How do you grip a surface that is part grease and part charge? Our site offers exposed leucine, valine and aromatic side chains among arginines and glutamates, so a binder has to cover the oily patches without stranding a charge. The target is the excreted virulence factor EspC from Nocardia, or possibly one domain of it.

Here is the target sequence: MGISIAVQNQIHELVRSFHGPVATTLAEMALEAPTGTMLGGIHAYADTMFNSYQLTLLLDELSKTVTRNEREDEVVHVLREAARDAIDRHGYLWFSGD

And here is our starting antibody Fv: VH: EVQLVESGGGLVQPKGSLKLSCAASGFTFPSYAMNWVRQAPGKGLEWVARISKYFGNYVTYYADSVKDRFTISRDDSQSMLYLQMNNLKTEDTAMYYCVRDKFDYWGQGTSVTVSS VL: DIQMTQSPASLSASVGETVTITCRASGNIYNALAWFQQKQGKSPQLLVYNADILEDGVPSRFSGSGSGTQYSLKINSLQPEDFGSYYCQHDFEDPVTFGGGTKLEIK

Predicted structure:
Amino acid sequence: MGISIAVQNQIHELVRSFHGPVATTLAEMALEAPTGTMLGGIHAYADTMFNSYQLTLLLDELSKTVTRNEREDEVVHVLREAARDAIDRHGYLWFSGD
Amino acid sequence: EVQLVESGGGLVQPKGSLKLSCAASGFTFPSYAMNWVRQAPGKGLEWVARISKYFGNYVTYYADSVKDRFTISRDDSQSMLYLQMNNLKTEDTAMYYCVRDKFDYWGQGTSVTVSS
Amino acid sequence: DIQMTQSPASLSASVGETVTITCRASGNIYNALAWFQQKQGKSPQLLVYNADILEDGVPSRFSGSGSGTQYSLKINSLQPEDFGSYYCQHDFEDPVTFGGGTKLEIK
């Protein structure tokens, strides 16, 4: 169904969360992503957490990702903003799969 | 068939308290975030609160107009959603709706009137 | 917070006409936009979600469109049962907010 995105601070308190069509498109992108990529490491049917170091790897990967359409562009934009917010807080991104 | 049935509304004086209940059936209640939405007489819809699950813990969100006065809670074993309303104001007078996650199912509402 | 500005506030139309209701979001909501119909004395009913997907059972004369900050609900060939109030709503992030509503009346 979808992967919702939550920004956590350094002590795992919830700061922001994102829902709606971006969560659905993220799940599709994660399921289709190649094995070994950061994006492919986000579980569509379980929970996944990336620490700040993993988020720097995610940001680098996203900078090289060729998207197929506007909806994927929007997901990449939201992920980059969320990842930067989490890194700035020395925190985490939490991904909740259905 | 999904059903949401609110109860507990009534007349209450300003600064009083009231607890609303919503009985849910026809779906796997623990798997869904839940919302309260209200509508003052003759006015539009106003979202009040949401409760969702995050790592087995409940996370709650509130509209600024009710923050620190209202508490949303749930009992997943009984499929119940609650709204504890404290320090009520005349502005809280409204029909209160229990609403599932993506706003696809709404209860019929319970009426709250705050009047001296 | 993201605010929804809905227009018009009221609209008179005849059966058979086509009408359009619009919503503007104060920030990008990435198509996390729903439309609701509320008939007098009743609970709101979901019509459209994710900007352009019709809820099951909603007649095809209803359609949603838009992206970014601009969204519309179009009702083709109005029927007597379509008169009532309409609300847009975003659910991109908390707080969830609704538009001010549009009252659609028979001319």
């Amino acid at each position: 169904m979808g992967i919702s995105i939550a920004v956590q601070n350094q002590i795992h308190e919830l700061v922001r969360s994102f829902h709606g069509p971006v969560a659905t498109t993220l799940a599709e992108m994660a399921l289709e992503a190649p094995t070994g990529t950061m994006l492919g490491g986000i579980h569509a049917y379980a929970d996944t957490m990336f620490n700040s170091y993993q988020l720097t790897l995610l940001l680098d990967e996203l900078s090289k990702t060729v998207t197929r359409n506007e909806r994927e562009d929007e997901v990449v934009h939201v992920l980059r903003e969320a990842a930067r917010d989490a890194i700035d807080r020395h925190g985490y991104l939490w991904f909740s799969g259905d | 068939e999904v059903q949401l049935v609110e109860s507990g509304g009534g007349l209450v004086q300003p600064k009083g308290s009231l607890k609303l209940s919503c009985a849910a059936s026809g779906f796997t209640f623990p798997s869904y975030a839940m919302n309260w939405v209200r509508q003052a007489p003759g006015k539009g819809l106003e979202w009040v609160a949401r409760i969702s699950k995050y790592f087995g813990n409940y996370v709650t969100y509130y509209a600024d107009s009710v923050k620190d006065r209202f508490t949303i809670s749930r009992d997943d074993s009984q499929s119940m959603l609650y709204l504890q309303m404290n320090n009520l104001k005349t502005e809280d007078t409204a029909m209160y709706y229990c609403v599932r996650d993506k706003f696809d199912y709404w209860g019929q509402g319970t009426s709250v009137t705050v009047s001296s | 917070d993201i605010q929804m500005t809905q227009s018009p506030a009221s609209l008179s139309a005849s059966v058979g006409e086509t009408v359009t209701i619009t919503c503007r979001a104060s920030g990008n909501i990435y198509n996390a936009l729903a439309w609701f119909q509320q008939k007098q004395g009743k609970s709101p009913q979901l019509l459209v979600y994710n900007a352009d997907i019709l809820e099951d059972g909603v007649p095809s004369r209803f359609s949603g469109s838009g992206s970014g900050t601009q969204y519309s609900l179009k009702i083709n060939s109005l029927q007597p049962e379509d008169f009532g109030s309409y609300y847009c709503q975003h659910d991109f992030e908390d707080p969830v907010t609704f538009g001010g509503g549009t009252k659609l009346e028979i001319k």

Every structure and every change in binding you will hear about is a prediction, with no measurement behind it. Residues are numbered sequentially along each chain, and antibody residues carry a VH or VL label.

At the outset, VH lies against the target's strands, around Leu14 and Trp94, while VL covers the stretch from Arg16 to Val22 and a nearby helix. Each candidate is built from, and compared with, the best design so far, which I call the parent.

We begin with VL E93Y, in CDR-L3, where the glutamate forms a salt bridge with the target's Arg16. The predicted change in binding is essentially none, so the parent stays. The tyrosine rests against Arg16 and Phe18, and that packing probably makes up for the lost ion pair.

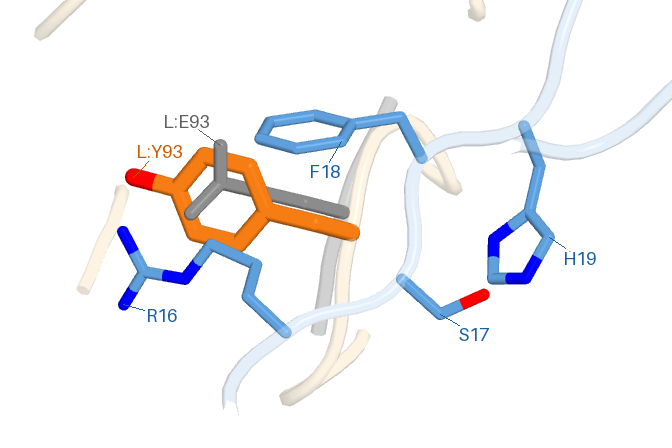
VL E93Y beside the target's Arg16 and Phe18, with the old side chain in gray, the new one in orange and target residues in blue. Here and below, any dashes link polar atoms that lie close in one sampled model; some don't hold up in repeat predictions, and the text doesn't count them.

Now take VH Y54F, in CDR-H2. This tyrosine touches the target's Ala6, Gln8, Leu14 and Trp94, and hydrogen bonds to Gln8. Once the mutation is made, the modelled interaction is about as good as before, and we keep the parent. The phenylalanine settles against Trp94 and Ser96, while VL Phe92 picks up the target's Val22. Apparently the bond to Gln8 can be traded for other contacts.

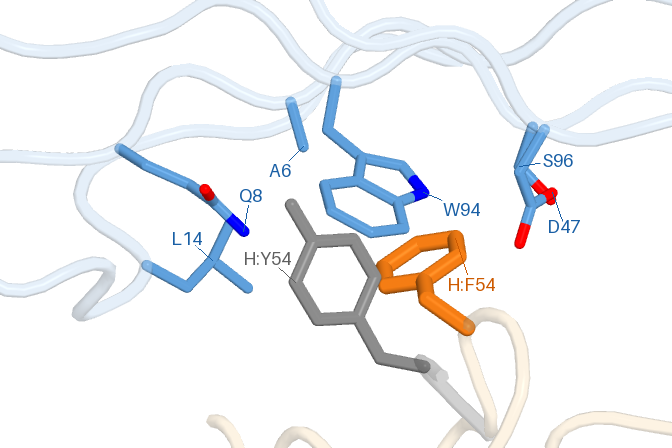
VH Y54F among the target's Ala6, Gln8, Leu14, Trp94 and Ser96.

Our next candidate combines VH F55L with VL N31S, D91N and D94T. VH Phe55 lies against the target's Asp47 and Trp94, VL Asn31 meets Pro21, and the VL aspartates only graze the loop around His19. Together these leave the antibody a far weaker predicted binder, and we discard it. No reliable complex emerges. Shrinking the side chains at VH 55 and VL 31 may cost packing, but we cannot single out a mutation.

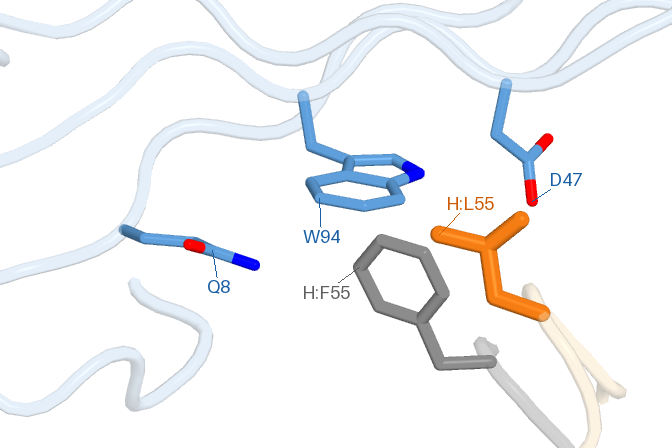
VH F55L, overlaid on the parent's pose, near the target's Gln8, Asp47 and Trp94.

Consider VH F55N and V59Y with VL F92L and D94N. Besides VH Phe55 and VL Asp94, this alters VH Val59, which touches the target's Leu14, and VL Phe92, which sits on Phe18 and hydrogen bonds to His19, backbone to backbone. Predicted binding falls sharply, and the parent stands. There is no trustworthy pose to inspect. Removing aromatic rings from both chains is a plausible cause, though untangling the mutations is impossible here.

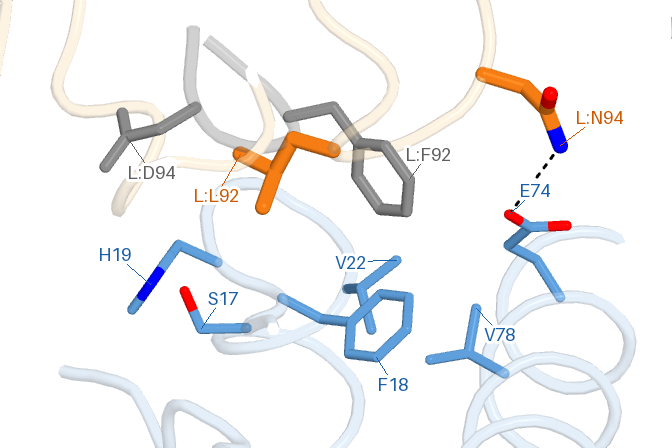
VL F92L and D94N with the target's Ser17, Phe18, His19 and Val22.

What about VL F92G alone, which removes the ring lying on the target's Phe18? With this mutation, the computed interaction is severely undermined, so we set it aside. The antibody finds no convincing placement. Glycine could still make the backbone bond to His19, so I infer that the side chain matters, both for packing and perhaps for steadying the loop.

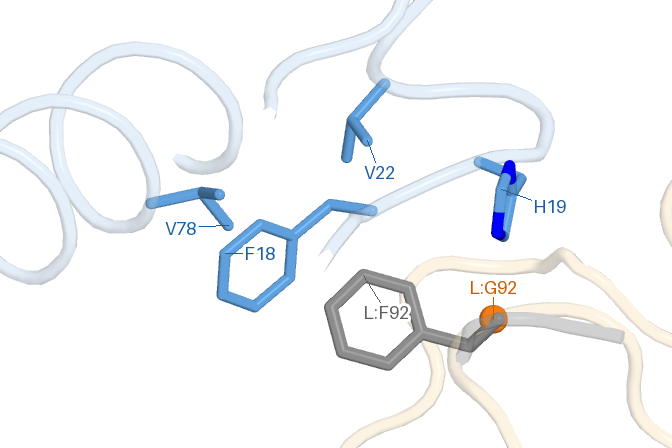
VL F92G, overlaid on the parent's pose, facing the target's Phe18, His19, Val22 and Val78.

Next come VH V59M and VL Y30L, N31L and E93L. VL Tyr30, in CDR-L1, lies across the target's Val22, Glu74 and Val78, and the others contact Leu14, Pro21 and Arg16, respectively. The set makes for a much poorer binder in the prediction and is dropped. Its pose is too uncertain to read. Simply adding aliphatic side chains seems a poor match for this partly charged surface, although individual blame is unknown.

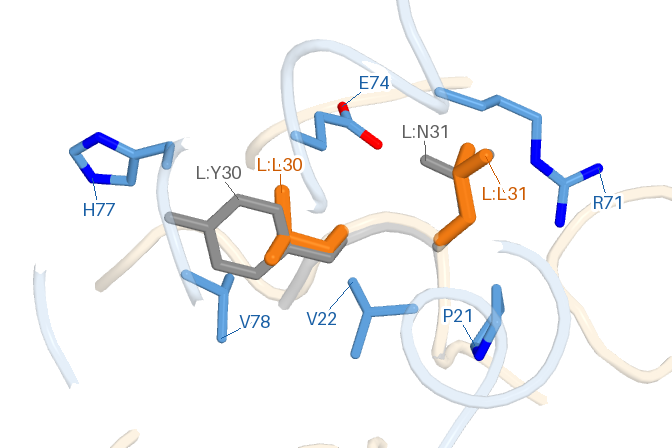
VL Y30L and N31L, overlaid on the parent's pose, near the target's Pro21, Val22, Glu74 and Val78.

With VL E93V, we return to the salt-bridge partner of the target's Arg16. Computed binding is more or less unchanged, and so is our parent. Valine, like tyrosine, leans on Arg16 and Phe18, which suggests that modest nonpolar contact can stand in for the charge.

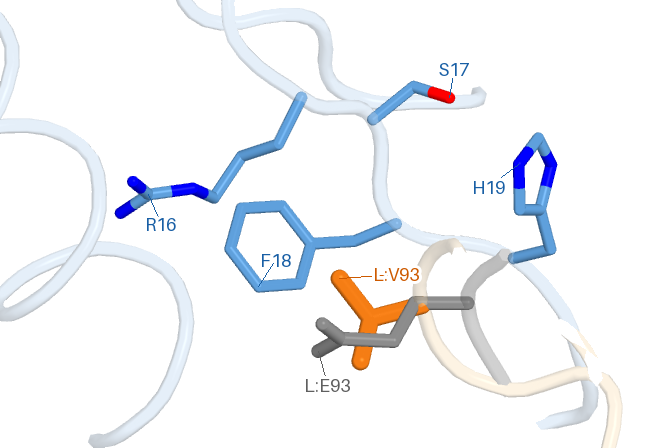
VL E93V next to the target's Arg16 and Phe18.

VL F92I puts a branched aliphatic side chain in place of the ring on the target's Phe18. Once it is in, the predicted interaction is badly weakened, and the parent remains. Again we get no dependable pose. Alongside glycine, this suggests that hydrophobicity alone is insufficient, and that the position needs the reach and flat face of a ring.

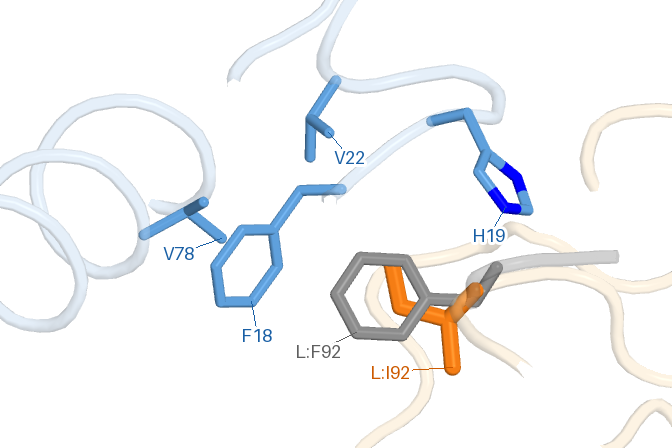
VL F92I with the target's Phe18, His19, Val22 and Val78.

Now VH Y54D replaces the tyrosine that spans the target's Ala6, Gln8, Leu14 and Trp94 with a short acid. It leaves the antibody a stronger predicted binder, and this candidate becomes the parent. Yet the aspartate merely brushes Ser96. VL Phe92 gains the target's Val22, and VL Asn31 eases away from Pro21. The antibody may be seated a little differently, but these contacts do not explain the gain.

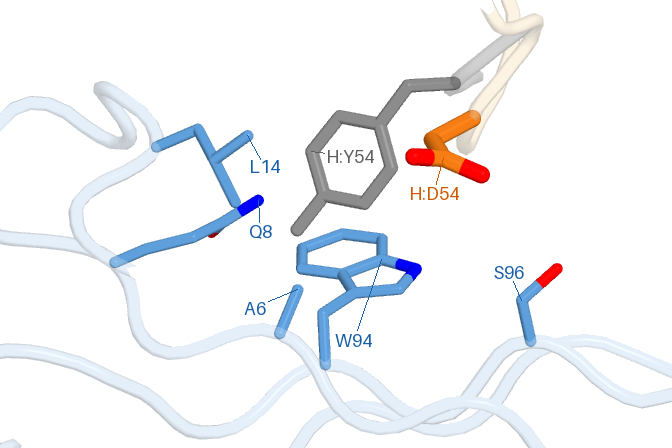
VH Y54D near the target's Gln8, Leu14, Trp94 and Ser96.

On that background we try VL A32F, where the alanine just skims the target's Gly20 and Pro21. Expected binding drops steeply, so the mutation is left behind. No credible complex forms in the model. The target's loop probably passes too close to admit a ring: a light contact need not mean spare room.

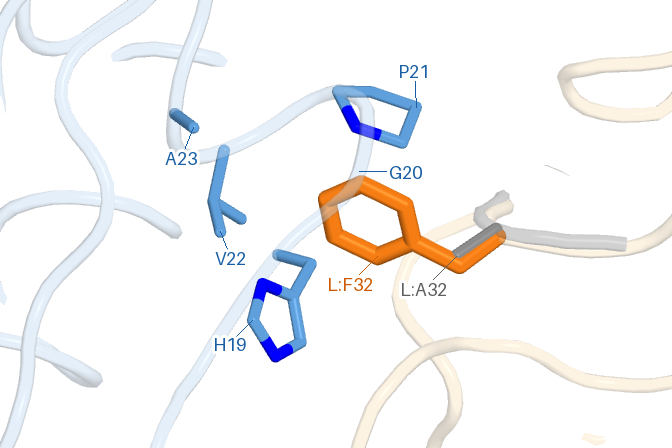
VL A32F, overlaid on the parent's pose, beside the target's His19, Gly20 and Pro21.

VL E93K reverses the charge of a residue that, in this parent, pairs with the target's Arg16 and touches Phe18. The modelled interaction is weakened, and we retain the glutamate. Lysine keeps Phe18 and finds a salt bridge with the target's Glu81, while VL Asp94 gains hydrogen bonds to the backbone of Ser17. Since neutral replacements were tolerated earlier, the likely trouble is a positive charge near Arg16, which the new bonds fail to offset.

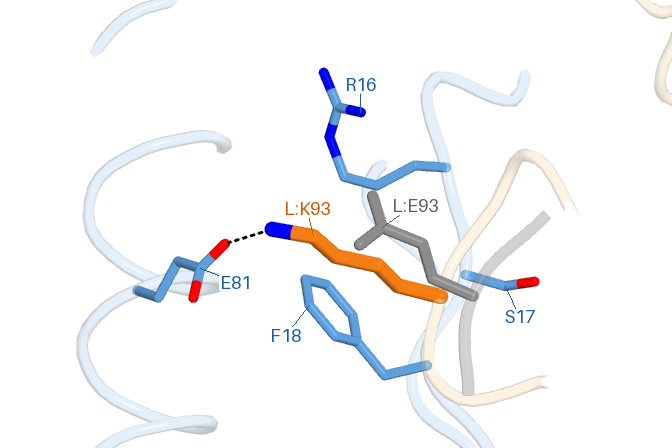
VL E93K with the target's Arg16, Phe18 and Glu81.

VL Y30F takes the hydroxyl off the ring that covers the target's Val22, Glu74 and Val78. That gives us a weaker binder, by prediction, and the tyrosine stays. Phenylalanine keeps those neighbors and adds His77, so the contacts offer no clear explanation. Perhaps the hydroxyl suits the polar surroundings of Glu74.

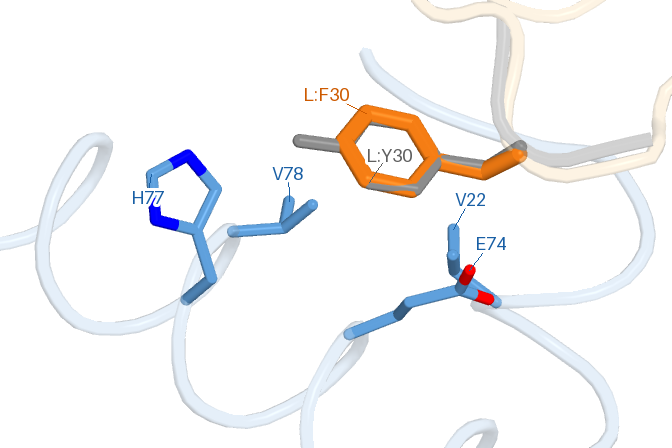
VL Y30F against the target's Val22, Glu74, His77 and Val78.

Next door, VL N31R changes an asparagine that now hardly reaches the target's Pro21. Predicted binding increases, and we have a new parent. The arginine lies against Pro21 and Arg71 and forms a salt bridge with Glu74, although VL Phe92 lets go of Val22. The added reach and ion pair apparently outweigh the repulsion from the target's Arg71.

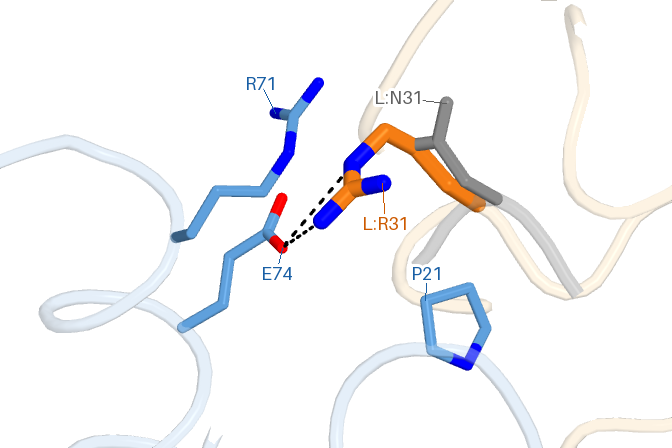
VL N31R with the target's Pro21, Arg71 and Glu74.

Now we combine VH S52F, D54Y and F55M with VL I53T. In this parent, VH Phe55 touches the target's Ala6, Trp94 and Ser96, and the other residues make no lasting contact. Once these mutations are made, the computed interaction is strengthened, and all are carried forward.

VH Phe52 now covers the target's Leu14, the restored VH Tyr54 meets Ala6 and Leu14 and hydrogen bonds to Gln8, and VH Met55 rests on Trp94. VL Thr53 stays clear of the target, but VL Ser67 gains a hydrogen bond to Glu70. Meanwhile VH Tyr61 loses Leu14, and VL Glu93 loses Phe18. Better enclosure of Leu14 is a reasonable guess, but the credit belongs to the set. Notice that we have undone an earlier gain, so the best choice at VH 54 may depend on its neighbors.

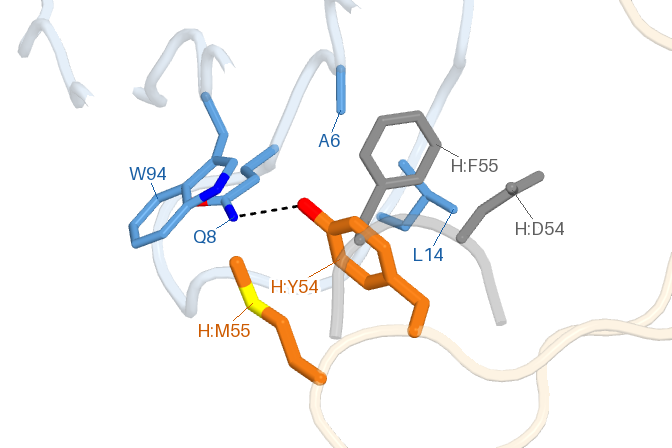
VH F55M and D54Y, with the old antibody overlaid on the new pose, near the target's Ala6, Gln8, Leu14 and Trp94.

Take VL R31S, A32P, F92L and D94Q together. VL Arg31 pairs with the target's Glu74, VL Phe92 now contacts Phe18 and Val78, and VL Ala32 and Asp94 lightly touch the His19 loop. The result is a far weaker predicted binder, and we keep the parent. No pose can be trusted. Losing both the salt bridge and the ring would fit what we have seen, and proline might distort CDR-L1, but their effects are not separated.

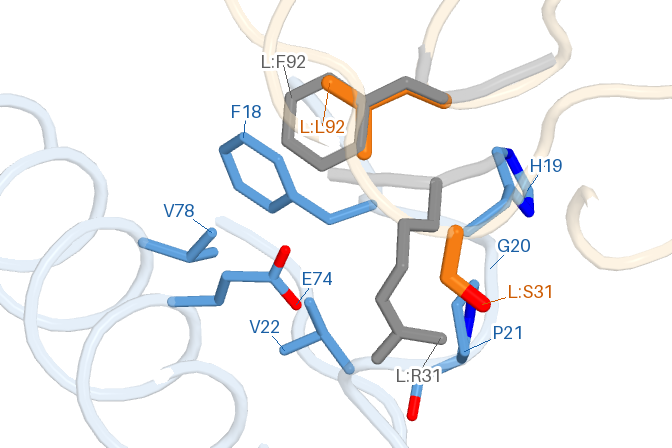
VL R31S and F92L, overlaid on the parent's pose, with the target's Phe18, Pro21, Glu74 and Val78.

VL F92Y adds a hydroxyl to the ring that sits on the target's Phe18 and Val78. Modelled binding decreases, so phenylalanine stays. Tyrosine keeps that packing and the backbone bond to His19, but VL Tyr30 loses the target's Val22. Retaining a ring probably preserves the pose, while the hydroxyl may crowd a snug, nonpolar spot.

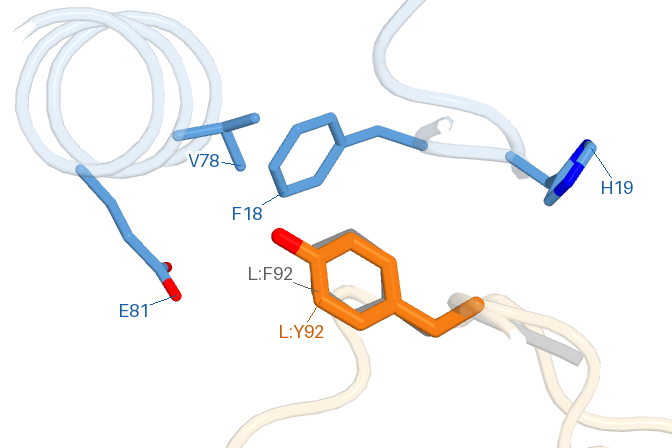
VL F92Y with the target's Phe18, His19, Val78 and Glu81.

The best design overall therefore carries VH S52F and F55M and VL N31R and I53T, with VH 54 back at tyrosine. It is predicted to bind far better than the start, through a confidently modelled interface.

Here is its sequence: VH: EVQLVESGGGLVQPKGSLKLSCAASGFTFPSYAMNWVRQAPGKGLEWVARIFKYMGNYVTYYADSVKDRFTISRDDSQSMLYLQMNNLKTEDTAMYYCVRDKFDYWGQGTSVTVSS VL: DIQMTQSPASLSASVGETVTITCRASGNIYRALAWFQQKQGKSPQLLVYNADTLEDGVPSRFSGSGSGTQYSLKINSLQPEDFGSYYCQHDFEDPVTFGGGTKLEIK

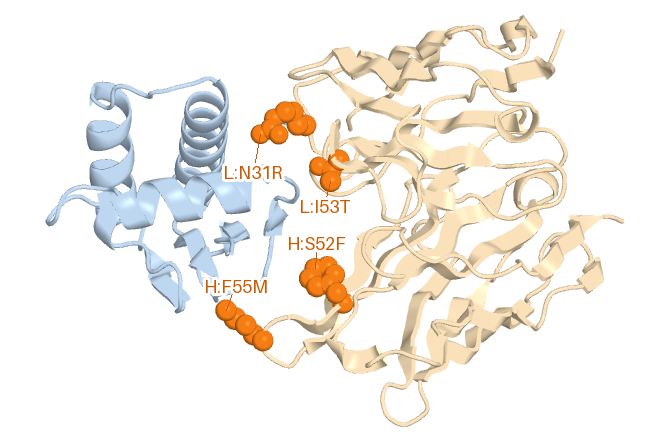
The final complex, with the target in pale blue, the antibody in pale orange and side chains that differ from the start as orange spheres.

So what does this target want? The predictions favor phenylalanine at VL 92, on the target's Phe18 and Val78, with its backbone bonded to His19. They favor tyrosine at VL 30 against the helix, and arginine at VL 31, reaching past Pro21 to Glu74. VL 93 appears to accept an acidic or a neutral side chain beside Arg16. On the VH side, the favored combination gathers Phe52, Tyr54 and Val59 around the target's Leu14 and lays VH Met55 on Trp94, though VH 54 is adaptable.

The same predictions argue against losing the ring at VL 92 or adding a hydroxyl to it, against removing the hydroxyl at VL 30, against bulk at VL 32, and against a positive charge at VL 93.